The target was an ester cyclase from Halobacteria.

Target sequence: MAQATPSKHKQVIERYLEAFNEQDVDALPELVTEDVLVQGLIGADGDVNGIEEYGEWWTETLSGIPDAHIELEDYFESGEKVAARWTFTGTQENDLFDIPATNRSFEITGLAIFRMEDEKIAEKRYQQDDLGMLQQLGIVEEH

Starting nanobody binder, numbered sequentially along the chain: DVQLQASGGGSVQAGGSLRLSCVASQNIYSLYTVGWYRQVPGSQRERVALIISGILIYAGSVEGRFTISRDNAKNSIYLQMNNLKPEDSAVYYCRAYGPEDYWGQGTQVTVSS

A model of the two together, with the target as the first chain:
Amino acid sequence: MAQATPSKHKQVIERYLEAFNEQDVDALPELVTEDVLVQGLIGADGDVNGIEEYGEWWTETLSGIPDAHIELEDYFESGEKVAARWTFTGTQENDLFDIPATNRSFEITGLAIFRMEDEKIAEKRYQQDDLGMLQQLGIVEEH
Amino acid sequence: DVQLQASGGGSVQAGGSLRLSCVASQNIYSLYTVGWYRQVPGSQRERVALIISGILIYAGSVEGRFTISRDNAKNSIYLQMNNLKPEDSAVYYCRAYGPEDYWGQGTQVTVSS
Repeated sequence: MAQATPSKHKQVIERYLEAFNEQDVDALPELVTEDVLVQGLIGADGDVNGIEEYGEWWTETLSGIPDAHIELEDYFESGEKVAARWTFTGTQENDLFDIPATNRSFEITGLAIFRMEDEKIAEKRYQQDDLGMLQQLGIVEEH
Repeated sequence: DVQLQASGGGSVQAGGSLRLSCVASQNIYSLYTVGWYRQVPGSQRERVALIISGILIYAGSVEGRFTISRDNAKNSIYLQMNNLKPEDSAVYYCRAYGPEDYWGQGTQVTVSS
């Protein structure tokens, strides 16, 4: 039975997902670069630039969805690039992005390309089923 | 500190059109959800239109007649109002909600029979 130590990139990605799942916004400086670039976030109309803006997004999202959880489904890396696929679950228990609390749960999938720099996340570009999330929360009609 | 300046209101006959504009005094952070609300005296302010992650959400009473849009290069959001009805008469407010909650001062829309 082989027991493999995850690569350094994978260790950072796993710590990053764990920090999100534990609502540990204060872990971000250890996990992402100061000038981190994030594209594709629900609740953002464009790029999120820098650790301060990204931390604010974490805070807003985790406040609205206190049980937010990301489960890593697939992982691939090549050089400084990482590709990951995940399942994102949660219950909107509080107001989120000008949407009153629905108390409904969701389960959606997503994937991202990360660029790693000095064993930190420097860039995350992702696609996630945000419309499906809003439909499951009852904000947007299905069909 | 962001200030939102709403404009474009006025008086129009039923069936007419108006376009509302809302200009932010500085860059609206990418973390802001933007929308339009309206209020008739004596009633609660109601959501008319919202943009979240590029998904457009409308109140049922305006769907198909109103269009919200956003131009980040101009720090602006818009509400195109077509086929206006007397019940659309209200003060219209723009809003940017995110790390802070900013409201415009409102612009009056009056639709005559």

No binder was made or tested, so all structures and binding effects are predictions.

## Candidate 1

The variant carrying p.Ser53Asn in CDR2 and p.Arg95Ile in CDR3 had lower predicted affinity than the starting design. Neither binder could be placed reliably on the target, so no contacts explained the drop. Both swaps were discarded.

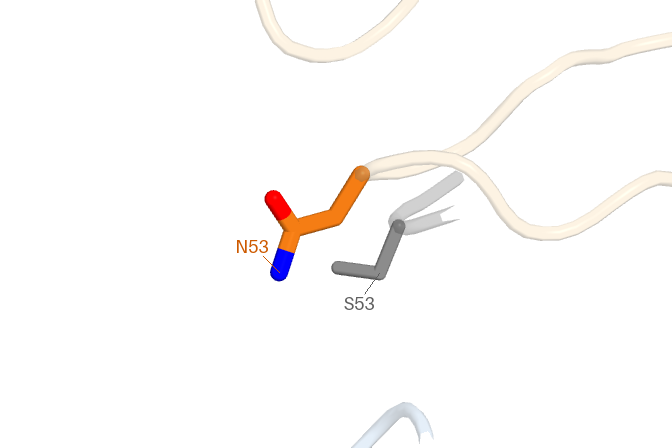
Close-up of p.Ser53Asn, with the old binder laid onto the new pose and no target residue near enough to draw (throughout, old side chains are gray, new ones orange and target residues blue). Each close-up shows one of several predicted models, with close polar atoms joined by dashes; only those that persist from model to model count as bonds in the text.

## Candidate 2

The binder was modified through p.Leu50Phe and p.Ile52Arg in CDR2 and p.Tyr97Arg in CDR3, and its predicted affinity fell. The swaps added bulk and positive charge, but the binding mode remained uncertain and their effects could not be separated. The starting design was retained.

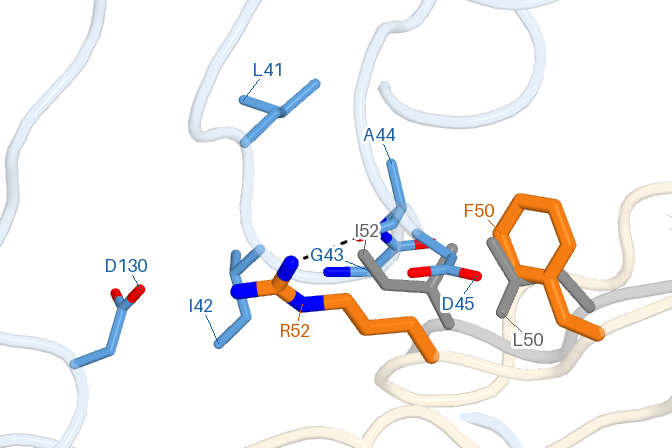
The p.Ile52Arg and p.Leu50Phe swaps near target Leu41 to Asp45 and Asp130, with the old binder laid onto the new pose.

## Candidate 3

The CDR2 swaps p.Ile55Leu and p.Ile57Val probably made a worse binder, according to the prediction. Both preserved aliphatic character, and without a dependable pose the loss had no structural explanation. Neither was kept.

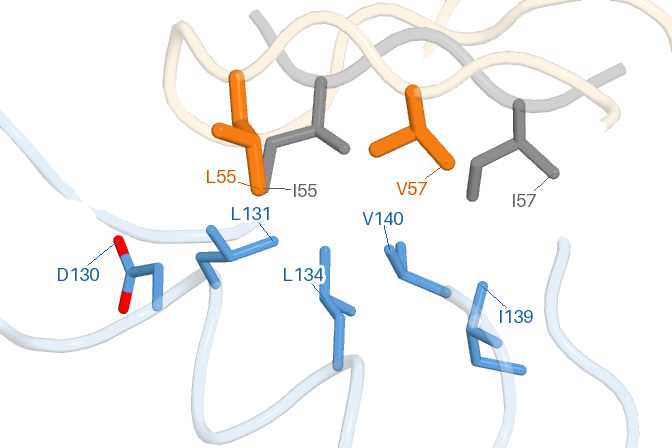
The p.Ile55Leu and p.Ile57Val swaps near target Asp130, Leu131, Leu134, Ile139 and Val140.

## Candidate 4

With p.Arg95Ala alone, the binder was predicted to underperform the starting design. This removed a long, positively charged CDR3 side chain, although the interface was still too uncertain to identify a lost partner. Arginine was retained.

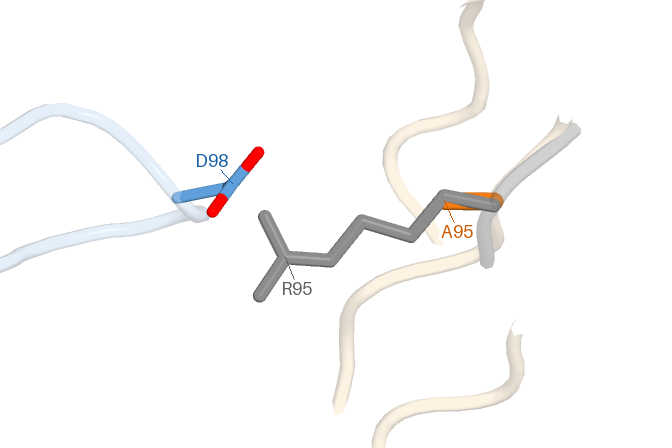
The p.Arg95Ala swap near target Asp98.

## Candidate 5

Predicted affinity following p.Pro99Ile turned out lower. Replacing proline should loosen the CDR3 backbone, but neither version settled into a credible complex, leaving the cause unknown. The starting design remained the best so far.

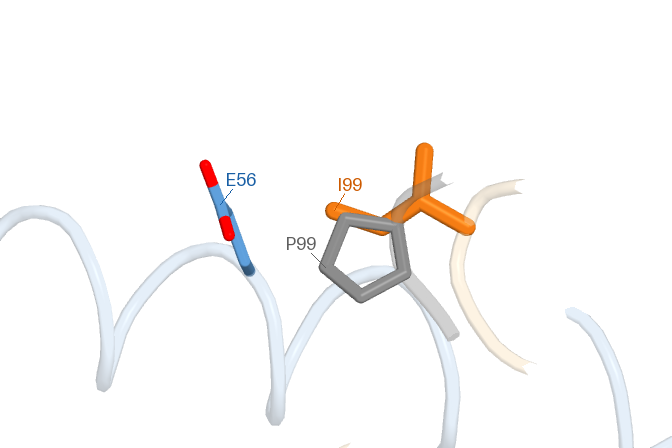
The p.Pro99Ile swap near target Glu56.

## Candidate 6

The p.Leu31Phe variant had higher predicted affinity than the starting design and became the best design so far. A well-defined pose emerged, with Phe31 in CDR1 grazing the target loop at Gly43, Ala44 and Asp45. Such light contact hardly explained the gain; the aromatic ring may instead have helped organize CDR1.

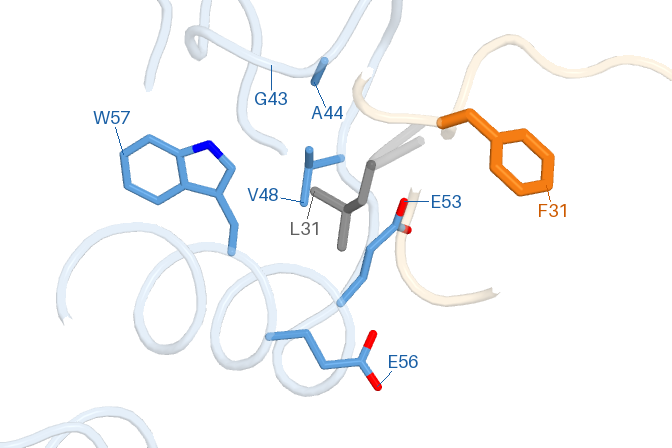
The p.Leu31Phe swap near target Gly43, Ala44, Val48, Glu53, Glu56 and Trp57.

## Candidate 7

When p.Tyr32His was introduced into CDR1, predicted affinity fell sharply. Tyr32 had rested against target Gly43, Trp57, Glu60 and Phe97, and its backbone had hydrogen-bonded to that of Gly43. With histidine, the complex was no longer reliably defined. The smaller, more polar ring probably filled this partly aromatic site poorly, and the swap was rejected.

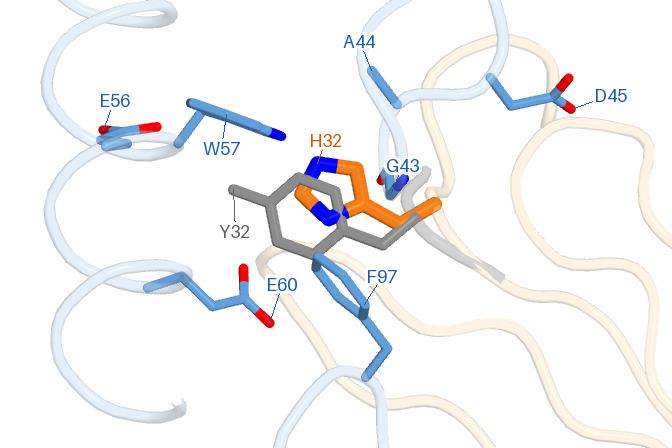
The p.Tyr32His swap near target Gly43, Trp57, Glu60 and Phe97.

## Candidate 8

Combining p.Ile57Val in CDR2 with p.Asp101Gly in CDR3 probably gave a much better binder, by prediction, and both were carried forward. Ile57 had contacted target Ile139 and Val140, whereas Val57 reached only Ile139. Binder position 101 made no persistent contact in either form, but binder Thr33 gained a hydrogen bond to the backbone of target Phe97.

Removing a negative charge may have helped against this acidic target, or glycine may have let CDR3 adjust. Neither swap was tried alone, so neither could be credited.

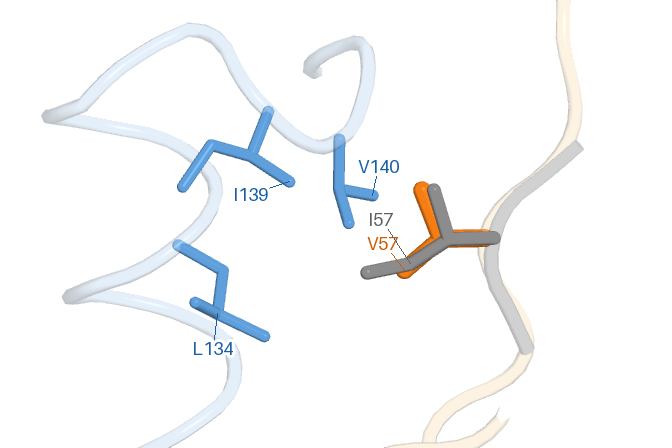
The p.Ile57Val swap near target Leu134, Ile139 and Val140.

## Candidate 9

The set of p.Tyr29Arg in CDR1 with p.Gly98Arg and p.Pro99Gly in CDR3 was predicted to outperform the best design so far, and replaced it. Binder Arg98 formed a salt bridge with Glu56 on a target helix, where glycine had made no lasting contact. Arg29, like the tyrosine before it, only brushed target Asp45 and Gly46. The faint contact of binder position 99 moved from target Glu56 to Glu60. Charge complementarity was a plausible explanation, although no swap was isolated.

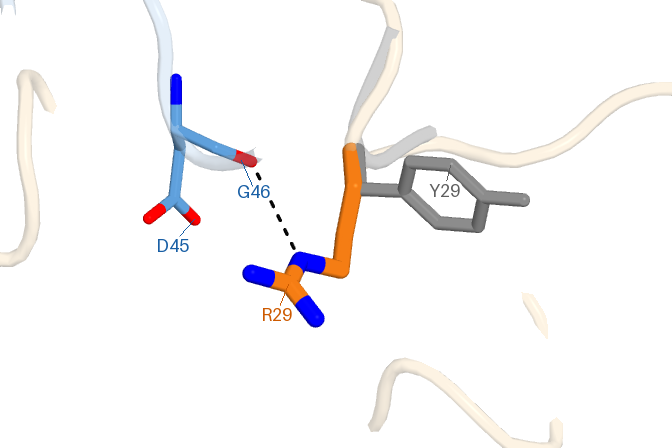
The p.Tyr29Arg swap near target Asp45 and Gly46.

## Candidate 10

Predicted affinity after p.Ser53Pro was lower, and serine was kept. Ser53 in CDR2 had hydrogen-bonded to the backbone of target Gly43; proline, which cannot donate such a bond, instead lay against Gly43, Ala44 and Asp45. Binder Arg29, Arg70 and Asn72 gained interactions with Asp45. However, binder Thr33 lost its hydrogen bond to target Phe97, and binder Ile52 lost contact with Gly43 and Phe97. The binder seemed to have shifted toward Asp45 at the expense of more useful contacts.

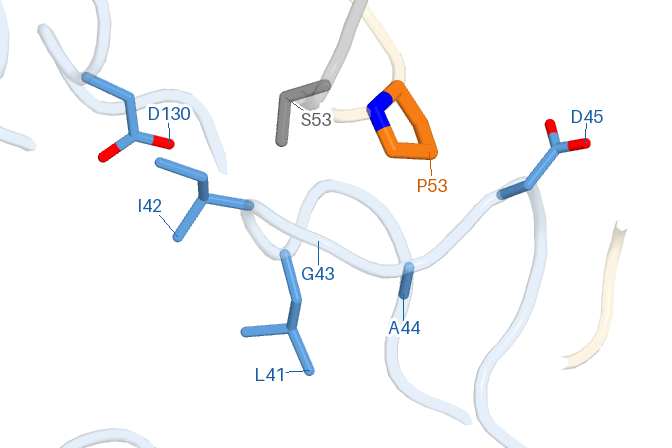
The p.Ser53Pro swap near target Leu41 to Asp45 and Asp130.

## Candidate 11

The variant with p.Tyr32Ile and p.Tyr97Leu had far lower predicted affinity than the best design so far and was discarded. Binder Tyr32 had contacted target Gly43, Glu60 and Phe97, whereas isoleucine met Ile42, Trp57 and Phe97. Binder Tyr97 had hydrogen-bonded to Glu60 and lain against Glu60, Phe97 and Asp98; leucine retained only Phe97.

Both positions thus lost Glu60, and the CDR2 contacts rearranged. Aliphatic side chains probably could not replace tyrosine's broad ring and hydroxyl on this mixed aromatic and acidic surface.

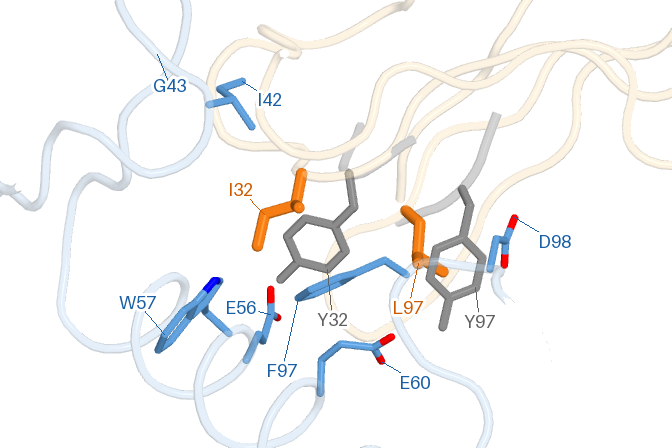
The p.Tyr32Ile and p.Tyr97Leu swaps near target Ile42, Gly43, Trp57, Glu60, Phe97 and Asp98.

## Candidate 12

The binder was altered through p.Arg29Glu, p.Ser53Arg and p.Tyr97Thr, and its predicted affinity dropped steeply. No trustworthy pose remained. The swaps put a negative charge at a position that had bordered target Asp45, replaced the serine bonded to Gly43 with a bulky residue, and removed the tyrosine bonded to Glu60. Any of these could have contributed, and none was kept.

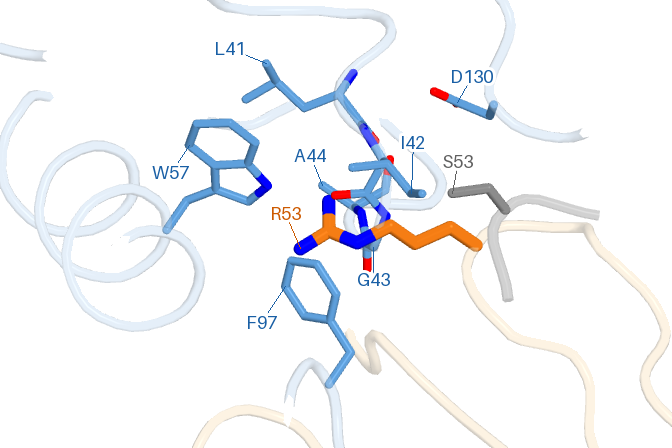
The p.Ser53Arg swap near target Leu41 to Ala44, Trp57, Phe97 and Asp130, with the variant laid onto the earlier design's pose.

## Candidate 13

The p.Ser53His swap was predicted to give a worse binder and was not adopted. In place of serine's bond to target Gly43, histidine hydrogen-bonded to the backbones of Gly40, Leu41 and Ala44 and pressed against Gly40, Leu41, Ile42 and Asp130. Binder Arg70 gained packing with target Asp45, but binder Thr33 and Leu50 lost theirs with target Phe97 and Ile99, respectively. As with proline, richer local contacts apparently came at the cost of the fit around Phe97.

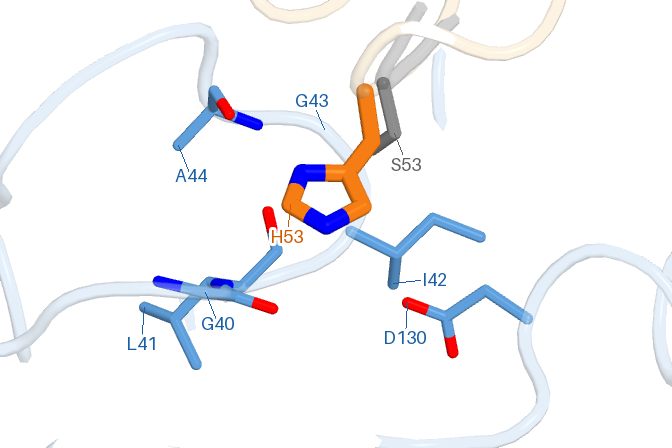
The p.Ser53His swap near target Gly40 to Ala44 and Asp130.

## Candidate 14

With p.Ile52His in CDR2, the binder was predicted to underperform the best design so far by a wide margin. Ile52 had spanned two target loops, touching Ile42 and Gly43 on one and Phe97 on the other. Histidine reached only Phe97 and Ile99, while binder Thr33 and Leu50 lost their packing against those residues. A polar ring probably suited this hydrophobic junction poorly, and isoleucine stayed.

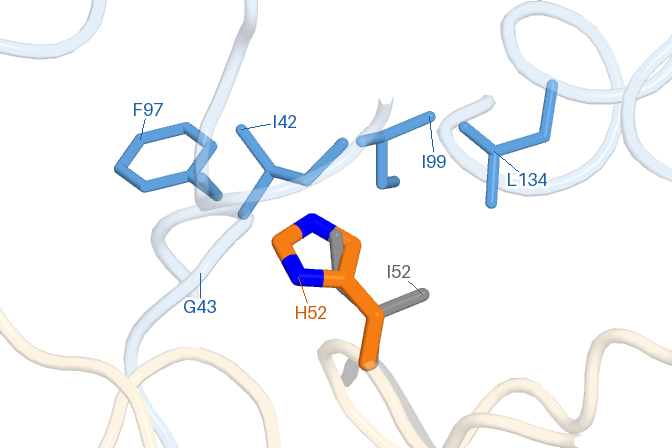
The p.Ile52His swap near target Ile42, Gly43, Phe97, Ile99 and Leu134.

## Candidate 15

Predicted affinity following p.Val57Tyr turned out much lower, so valine was retained. Val57 had sat against target Ile139, which the larger tyrosine only skimmed. Binder Arg98 gained a salt bridge with target Glu53, but binder Thr33, Leu50 and Ile52 lost packing with target Phe97, Ile99 and Ile42, respectively. The ring probably displaced the binder, and the added ion pair did not compensate.

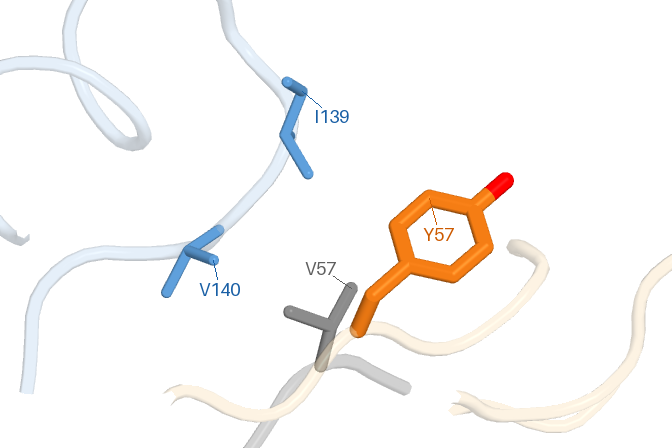
The p.Val57Tyr swap near target Ile139 and Val140.

## Candidate 16

The variant combining p.Phe31Trp, p.Ser53Thr and p.Gly99Glu had far lower predicted affinity than the best design so far and was rejected. Trp31 lost phenylalanine's light contact with target Gly43. Thr53 lay against target Phe97 instead of hydrogen-bonding to Gly43. Binder Glu99 brought a negative charge close to target Glu56, where glycine had merely grazed Glu60.

Binder Thr33 and Ile52 gained contacts with target Asp98 and Ile99, but binder Tyr32, Thr33 and Leu50 lost packing with target Gly43, Phe97 and Ile99. Repulsion and a disturbed fit may both have contributed.

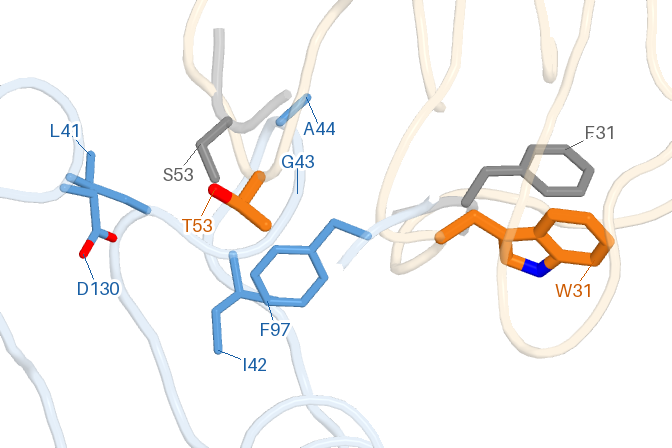
The p.Ser53Thr and p.Phe31Trp swaps near target Leu41 to Ala44, Phe97 and Asp130.

## Overall best design

Candidate 9 was the best overall, with a confidently modelled interface and far higher predicted affinity than the starting design. It carried p.Tyr29Arg, p.Leu31Phe, p.Ile57Val, p.Gly98Arg, p.Pro99Gly and p.Asp101Gly.

Final sequence: DVQLQASGGGSVQAGGSLRLSCVASQNIRSFYTVGWYRQVPGSQRERVALIISGILVYAGSVEGRFTISRDNAKNSIYLQMNNLKPEDSAVYYCRAYRGEGYWGQGTQVTVSS

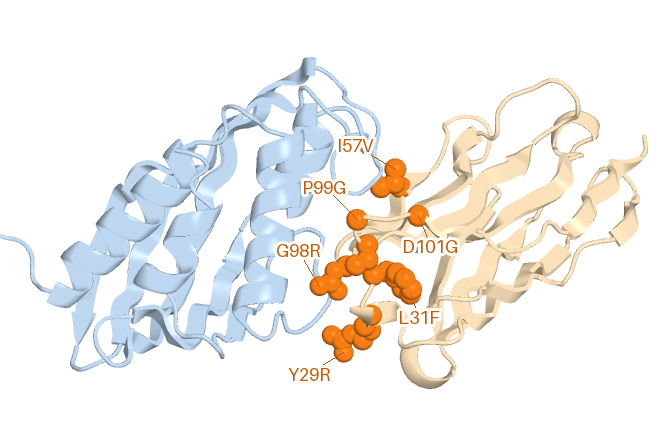
The whole final complex, with the target pale blue, the binder pale orange and side chains that differ from the start as orange spheres.

## What the predictions favored

The predictions favored a binder that held the target's Gly43 and Phe97 loops together. This called for tyrosine at binder position 32, a branched hydrophobic residue at 52 and a small hydrogen-bond donor, serine, at 53. Binder Thr33 and Leu50 secured target Phe97 and Ile99, and binder Tyr97 linked Phe97 to Glu60. Phenylalanine was preferred to leucine at position 31 despite its slight contact. Compact aliphatic residues suited the adjoining patch, where binder Ile55 met target Asp130, Leu131 and Leu134, and Val57 met Ile139.

The surrounding acidic residues appeared to favor positive or polar partners. Binder Arg70, Arg95 and Arg98 paired with target Asp45, Asp98 and Glu56, respectively, and framework Tyr37 hydrogen-bonded to Asp98. Framework Glu63 remained near target Glu141, an untested possible repulsion.

The predictions argued against replacing binder Tyr32 or Ile52 with histidine, putting proline or histidine at 53, or placing a bulky ring at 57. Less certainly, since these swaps came in combinations, they disfavored removing Tyr97 or adding acidic residues near the target's carboxylates. New contacts did not pay off when they loosened the hold on target Phe97 and Ile99.